# A nanobody against ribosomal protein bS6, substitution by substitution

The target was the small ribosomal subunit protein bS6 from Clostridia.

Target sequence: MDRKYEMVYILNPTLSDEELAAVTERIKTNVENTSATIDNVDDWGRKRLAYEIDDQKEGNYTVMSFSADAEAPKEIERLMKITDGVMRFLIVRQPA

Starting nanobody: EVQLVESGGGLVQAGGSLRLSCVASGIDVERDIMAWYRQPPGNERDWVATIIDNLVMYADSVKGRFTVSRDNAKNTLYLQMNSLEPEDTATYYCWDDENKIWGQGTLVTVSS

Here is the predicted structure of the unmutated complex.
């Protein structure tokens, strides 16, 4: 039984364009490997952080929408926690 | 001690506007991931919006009508609700994700 989720993640702005692309692709692959279906990926670009994280005042924001069973978000969270370059992330369920 | 106190609920006619406040103590509203939820009568508590850093994410049913903001000097999170519909009737709760703490809620009733 699939549910709709949104994930925001904030990447370290000191990553090169090549590194950003690689991390983005790894995140997409990891999400798809949990049997989730990615519905949309929206790159919001570089934005100012509310406060400094690791001496950075900005971050690269991406919002991903995906559909998955109820078990997938927990595994996605685990994978996000161990993905280099991710400074912060959050997964929320979109109500039906 | 962490506390969240919601206020600003009341009775409003459909099409009207209302602003909810969530006054926080023991945390820094600017730094924490915080959210608004609502519980319609007889139903489950539903996600409404989350603020993470300078980004706000919204439930589809409220996009374009609701706006989250902060006043860091007052350590307060706001929910501006415009174009209210009877389906928006619920008890609205403030949530702090870092500490996993709910406020006590404030009732919003939207009449037709």

Residues are numbered sequentially along each chain, not by an antibody scheme. All structures and binding outcomes here were computed, not measured.

The nanobody lay across the target's β-strands, with CDR2 covering target Val8, Trp44, Tyr61 and Leu90. Binder Asp53 and Glu98 formed salt bridges with target Arg88, CDR1 reached target Tyr51, and framework Trp47 rested on target Val92, Gln94 and Pro95. This was the first working design, the one each candidate was built from and compared with until it was replaced.

## 1. I33L + A59T

Binder Ile33 (CDR1) touched target Arg88 and Leu90, and Ala59 (CDR2) touched target Pro95. Predicted affinity fell. Leu33 kept only the Leu90 contact, while Thr59 hydrogen-bonded to target Gln94 and binder Asp60 lost a hydrogen bond there, so the new bond may have been merely a trade.

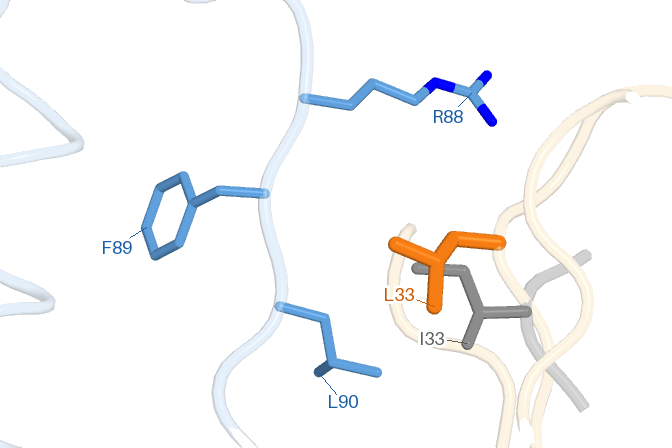
I33L near target Arg88, Phe89 and Leu90, with the old side chain gray, the new one orange and target residues blue. Throughout, dashed lines are the polar contacts of just the one model drawn; the text goes by what most predictions agree on, which may be fewer bonds.

## 2. L55V + E98D

Binder Leu55 (CDR2) lay against target Val8, Trp44 and Tyr61; Glu98 (CDR3) paired with target Arg88. The prediction hardly moved, and the working design stayed. Val55 retained both aromatic neighbors and Asp98 the salt bridge, suggesting that shorter side chains sufficed.

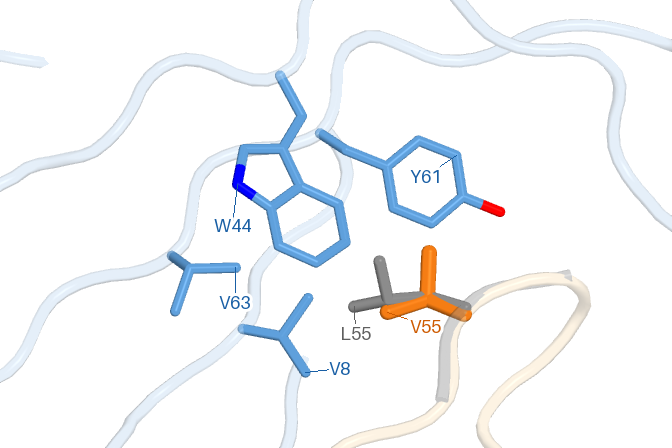
L55V near target Val8, Trp44 and Tyr61.

## 3. E30P + Y58I

Binder Glu30 (CDR1) grazed target Ala50 and Tyr51, and the backbone of Tyr58 (CDR2) hydrogen-bonded to target Gln94. The candidate scored about level and was not kept. Pro30 settled against Tyr51 while Ile58 lost the hydrogen bond, changes that perhaps offset each other.

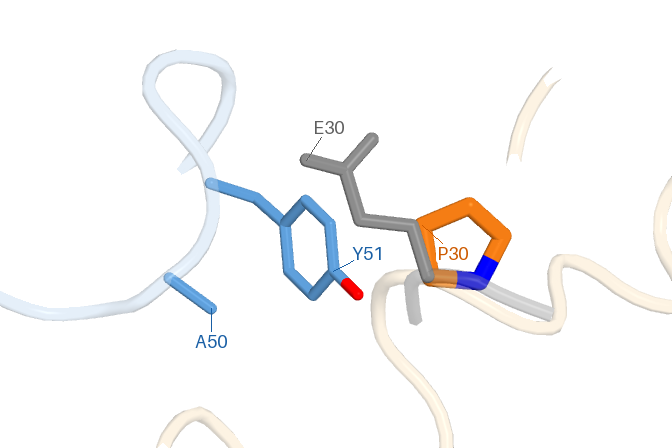
E30P beside target Ala50 and Tyr51.

## 4. R31E + M57F

Binder Arg31 (CDR1) touched target Tyr51 and bonded through its backbone to Arg88; Met57 (CDR2) touched target Glu6 and Val8. Predicted affinity was essentially unchanged, so neither substitution stayed. Glu31 preserved both interactions, which apparently needed no positive charge. Phe57 exchanged Glu6 for target Trp44 and Val63.

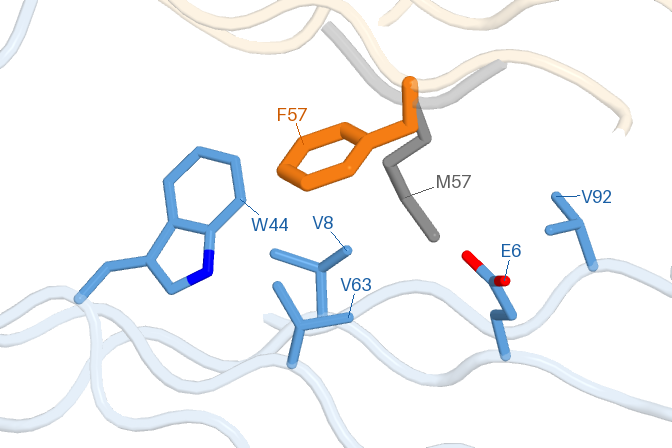
M57F among target Glu6, Val8, Trp44 and Val63.

## 5. L55R + A59Y

Binder Leu55 sat on target Val8, Trp44 and Tyr61, and Ala59 on target Pro95. This pair came out behind in the prediction. Tyr59 gained a hydrogen bond to the backbone of target Ala96, but Arg55 approached target Lys47, where like charges probably repelled.

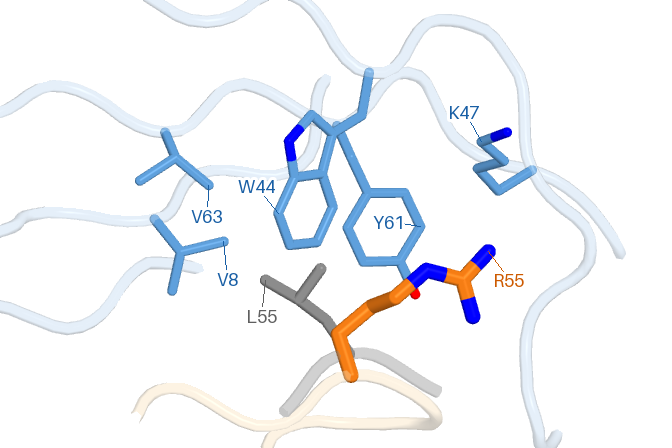
L55R near target Trp44, Lys47 and Tyr61.

## 6. I52V + L55P

Binder Ile52 (CDR2) contacted target Val8 and Arg88, with Leu55 on the neighboring aromatic patch. The substitutions were predicted to destabilize the complex. Pro55 still met target Trp44 and Tyr61, but Val52 only brushed the surface. Lost packing or proline's backbone constraint could have been responsible.

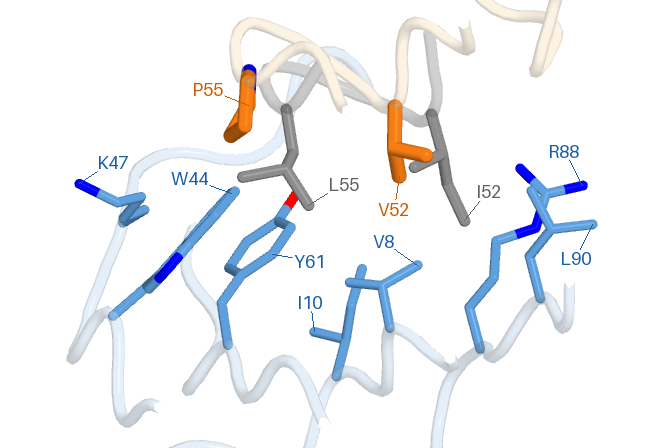
I52V + L55P near target Val8, Trp44, Tyr61 and Arg88.

## 7. N54M + M57K

Binder Asn54 (CDR2) hydrogen-bonded to the backbone of target Arg48 and touched Ala50; Met57 met target Glu6 and Val8. The candidate scored below the working design. Lys57 formed a salt bridge with Glu6 but left Val8, and Met54 lost the hydrogen bond. Those losses may have outweighed the ion pair.

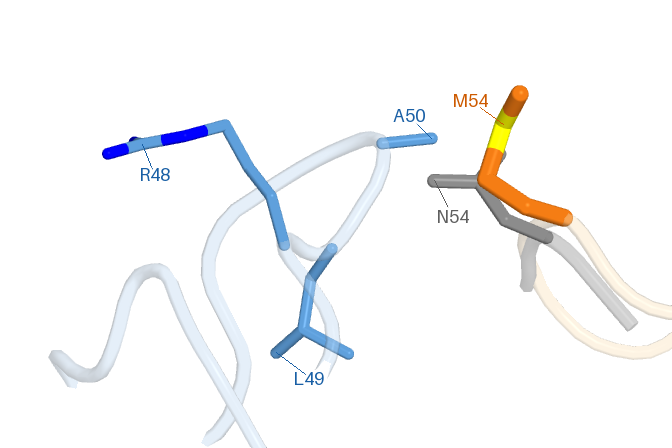
N54M beside target Arg48, Leu49 and Ala50.

## 8. I52P + D53N

Binder Ile52 touched target Val8 and Arg88, and Asp53 (CDR2) paired with that arginine. These changes were expected to reduce affinity. Asn53 hydrogen-bonded to target Tyr61, but binder positions 31, 52 and 53 all lost Arg88. Proline may have reshaped the loop, though its effect was not isolated.

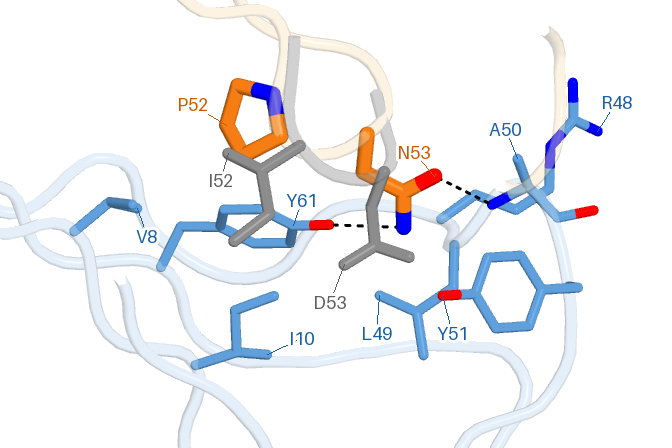
I52P + D53N near target Val8, Ile10 and Tyr61.

## 9. M57R + D97N

Binder Met57 rested on target Glu6 and Val8, while Asp97 (CDR3) scarcely reached target Leu90. Predicted affinity rose, and this became the working design. Arg57 paired with Glu6 and touched target Val63; Asn97 remained peripheral. Binder Asp60 no longer sat close to Glu6, and binder Asp46 paired with target Arg93. Better charge matching was a plausible cause.

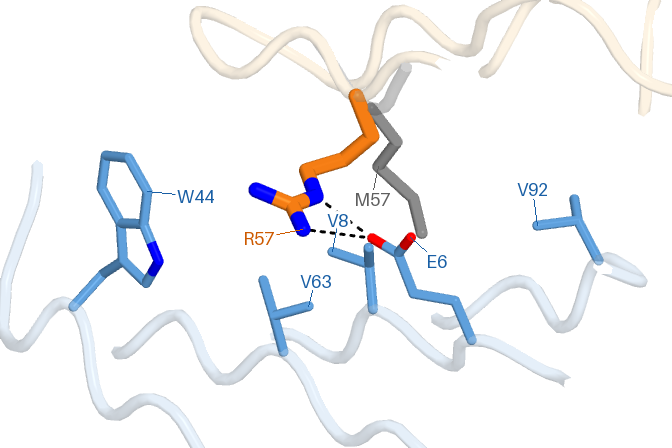
M57R near target Glu6, Val8 and Val63.

## 10. D53L + E98F

Binder Asp53 now touched target Leu49 and hydrogen-bonded to Tyr61, and both it and Glu98 paired with target Arg88. The candidate came out behind in the prediction. Leu53 met target Ile10 and Tyr61, but Phe98 found no stable partner. Removing both salt bridges was the likely cost.

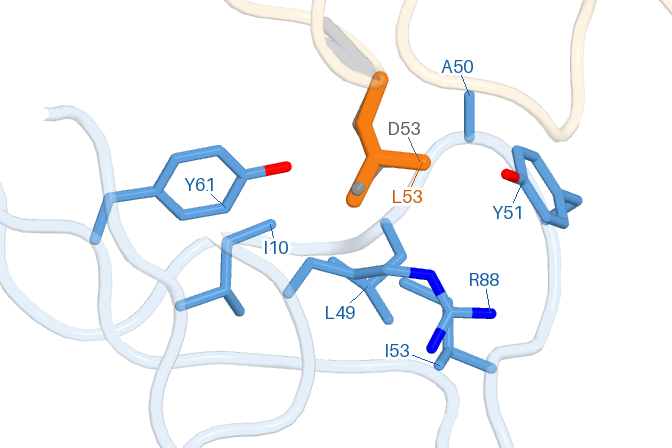
D53L among target Ile10, Tyr61 and Arg88.

## 11. L55S + E98F

Binder Leu55 contacted target Trp44 and Tyr61, and Glu98 paired with target Arg88. Predicted affinity dropped. Ser55 retained only Trp44. Phe98 leaned on Arg88 but could not balance its charge, and binder Arg31 lost its backbone bond there, which may explain the decline.

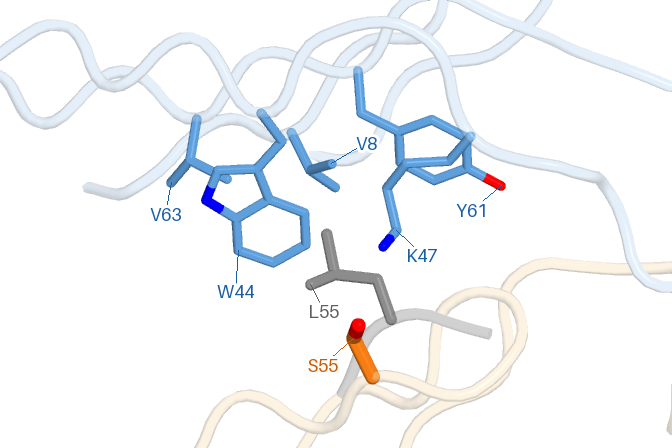
L55S near target Trp44 and Tyr61.

## 12. T50K + E98D

Binder Thr50 (CDR2) lay on target Leu90, and Glu98 paired with target Arg88. The candidate scored far below the working design. No reliable binding arrangement emerged. Since E98D had been tolerated earlier, the likelier problem was a long, charged lysine against a hydrophobic surface.

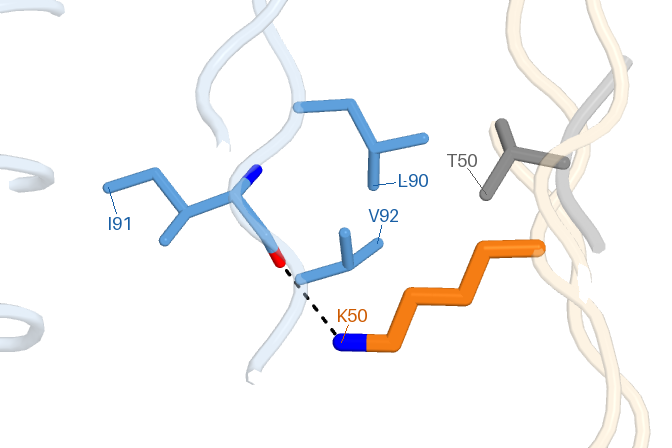
T50K near target Leu90, Ile91 and Val92.

## 13. L55I + E98D

Binder Leu55 touched target Trp44 and Tyr61, while Glu98 engaged target Arg88. Predicted affinity held steady, and the working design stood. Ile55 and Asp98 reproduced those contacts, as might be expected of such conservative substitutions.

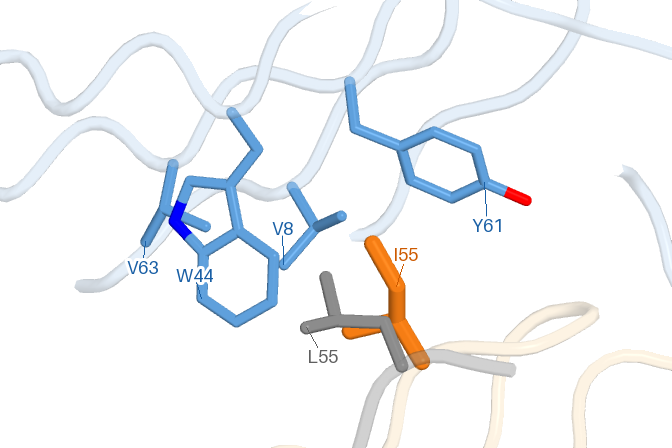
L55I beside target Trp44 and Tyr61.

## 14. D28K + I33L

Binder Asp28 (CDR1) skimmed target Tyr51, and Ile33 touched target Arg88 and Leu90. The pair was predicted to stabilize the complex and was carried forward. Leu33 lay on target Phe89 and Leu90, Lys28 had no lasting contact, and binder Thr50 and Ile52 lost some packing. The contacts did not clearly explain the gain, especially as I33L had also featured in a lower-scoring candidate.

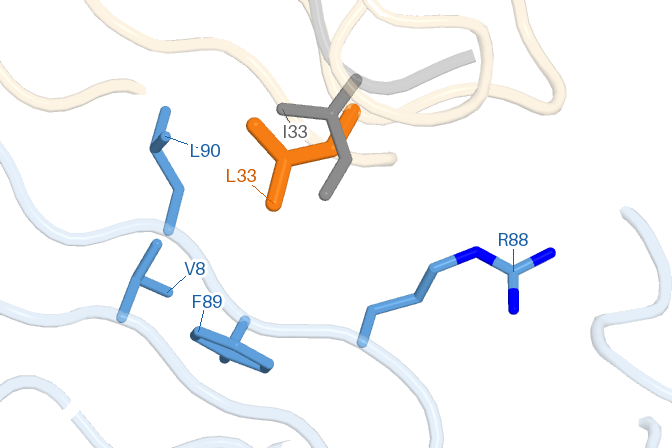
I33L near target Arg88, Phe89 and Leu90.

## 15. D53L + E98F

Binder Asp53 had shifted onto target Leu49 and Ala50, hydrogen-bonding to Tyr61 and the Ala50 backbone; Glu98 still paired with target Arg88. This time predicted affinity fell sharply. Leu53 lost steady contact, and Phe98 touched target Ile10 and Arg88. Hydrophobic bulk apparently could not replace the polar interactions.

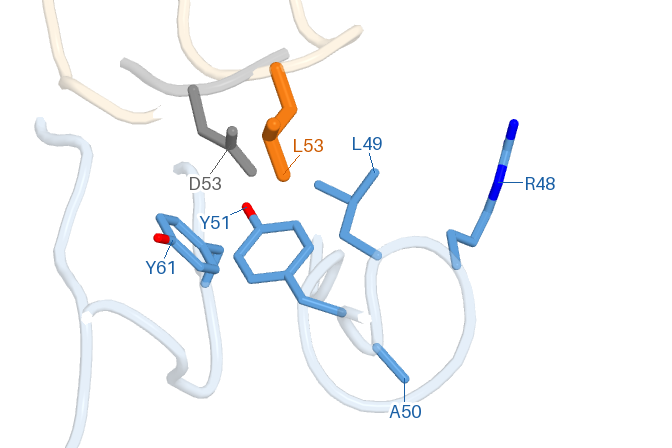
D53L near target Leu49, Ala50 and Tyr61.

## 16. T50S + R57G

Binder Thr50 only brushed target Val8, Leu90 and Val92, whereas Arg57 paired with target Glu6 and touched Val63. The candidate came out far behind in the prediction. Its placement was too uncertain to assign contacts. Glycine removed the salt bridge and probably loosened CDR2, although serine may have contributed.

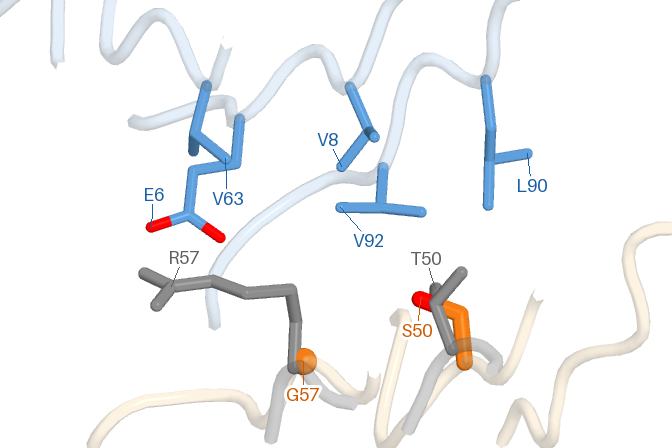
T50S + R57G near target Glu6, Val63 and Leu90.

## 17. L33I + L55S

Binder Leu33 sat on target Phe89 and Leu90, and Leu55 on target Trp44 and Tyr61. The prediction was about even, leaving the working design in place. Ile33 lost Phe89 and Ser55 lost Tyr61, but binder Ile52 regained target Val8 and Arg57 reached Trp44, perhaps compensating.

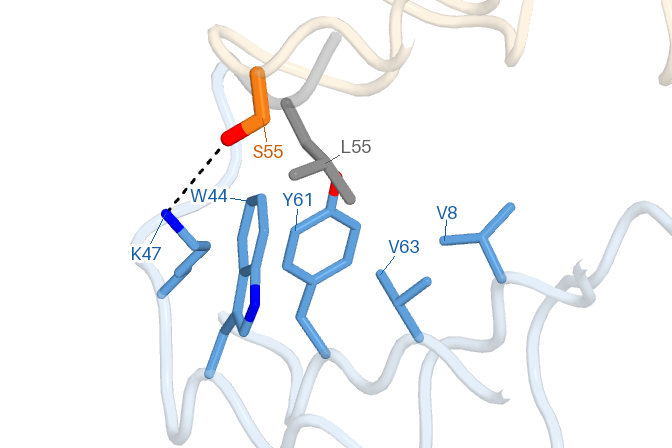
L55S near target Val8, Trp44 and Tyr61.

## 18. D53N + L55S

Binder Asp53 hydrogen-bonded to target Tyr61 and the Ala50 backbone, and Leu55 touched target Trp44 and Tyr61. These substitutions were expected to enhance affinity, and both were kept. Asn53 touched target Lys47 and bonded to Tyr61 and the Arg48 backbone, Ser55 retained Trp44, and binder Asp32 gained a hydrogen bond to Tyr61. The smaller serine may have let this polar network form; each substitution had appeared before, with other partners, without a gain.

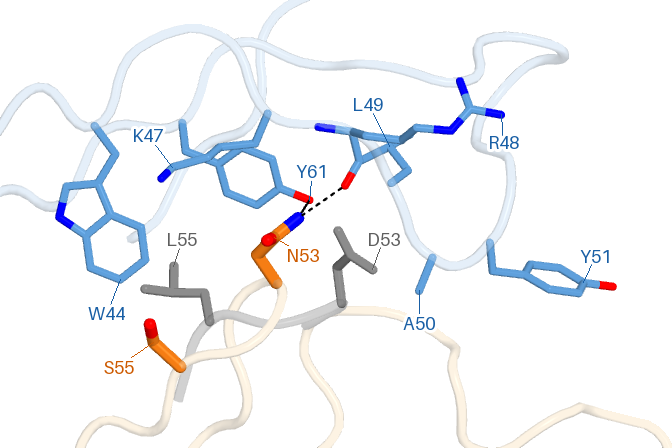
D53N + L55S near target Trp44, Lys47, Arg48 and Tyr61.

## The final design and what the target favored

Candidate 18 was the best overall, carrying D28K + I33L + D53N + L55S + M57R + D97N. It scored far above the start, with a confidently predicted interface.

Final sequence: EVQLVESGGGLVQAGGSLRLSCVASGIKVERDLMAWYRQPPGNERDWVATIINNSVRYADSVKGRFTVSRDNAKNTLYLQMNSLEPEDTATYYCWDNENKIWGQGTLVTVSS

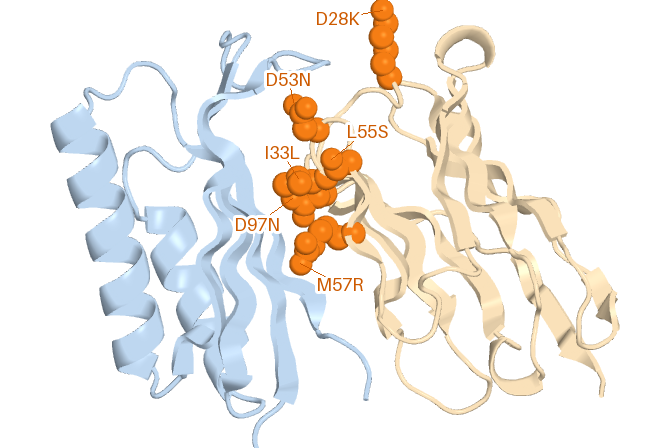
The final complex, with the target pale blue, the binder pale orange and side chains that differ from the start as orange spheres.

The predictions favored a hydrophobic center with matched charges around it. Binder Leu33, Trp47 and Ile52 covered target Val8, Trp44, Phe89, Leu90 and Val92. Arginine at binder position 57 suited target Glu6, an acid at 98 (glutamate or aspartate) suited target Arg88, and binder Asp46 paired with target Arg93. Around target Tyr61 and the Arg48 backbone, the favored partners were hydrogen-bonding residues such as binder Asp32 and Asn53. Binder position 55, beside target Trp44, accepted serine or an aliphatic side chain.

The predictions argued against leucine at binder position 53, phenylalanine at 98, arginine at 55 near target Lys47, glycine at 57 and proline at 52 or 55. They also favored leaving binder Thr50, Ile52, Asn54 and Ala59 alone. Because every substitution was tested in a pair, these preferences remained inferences.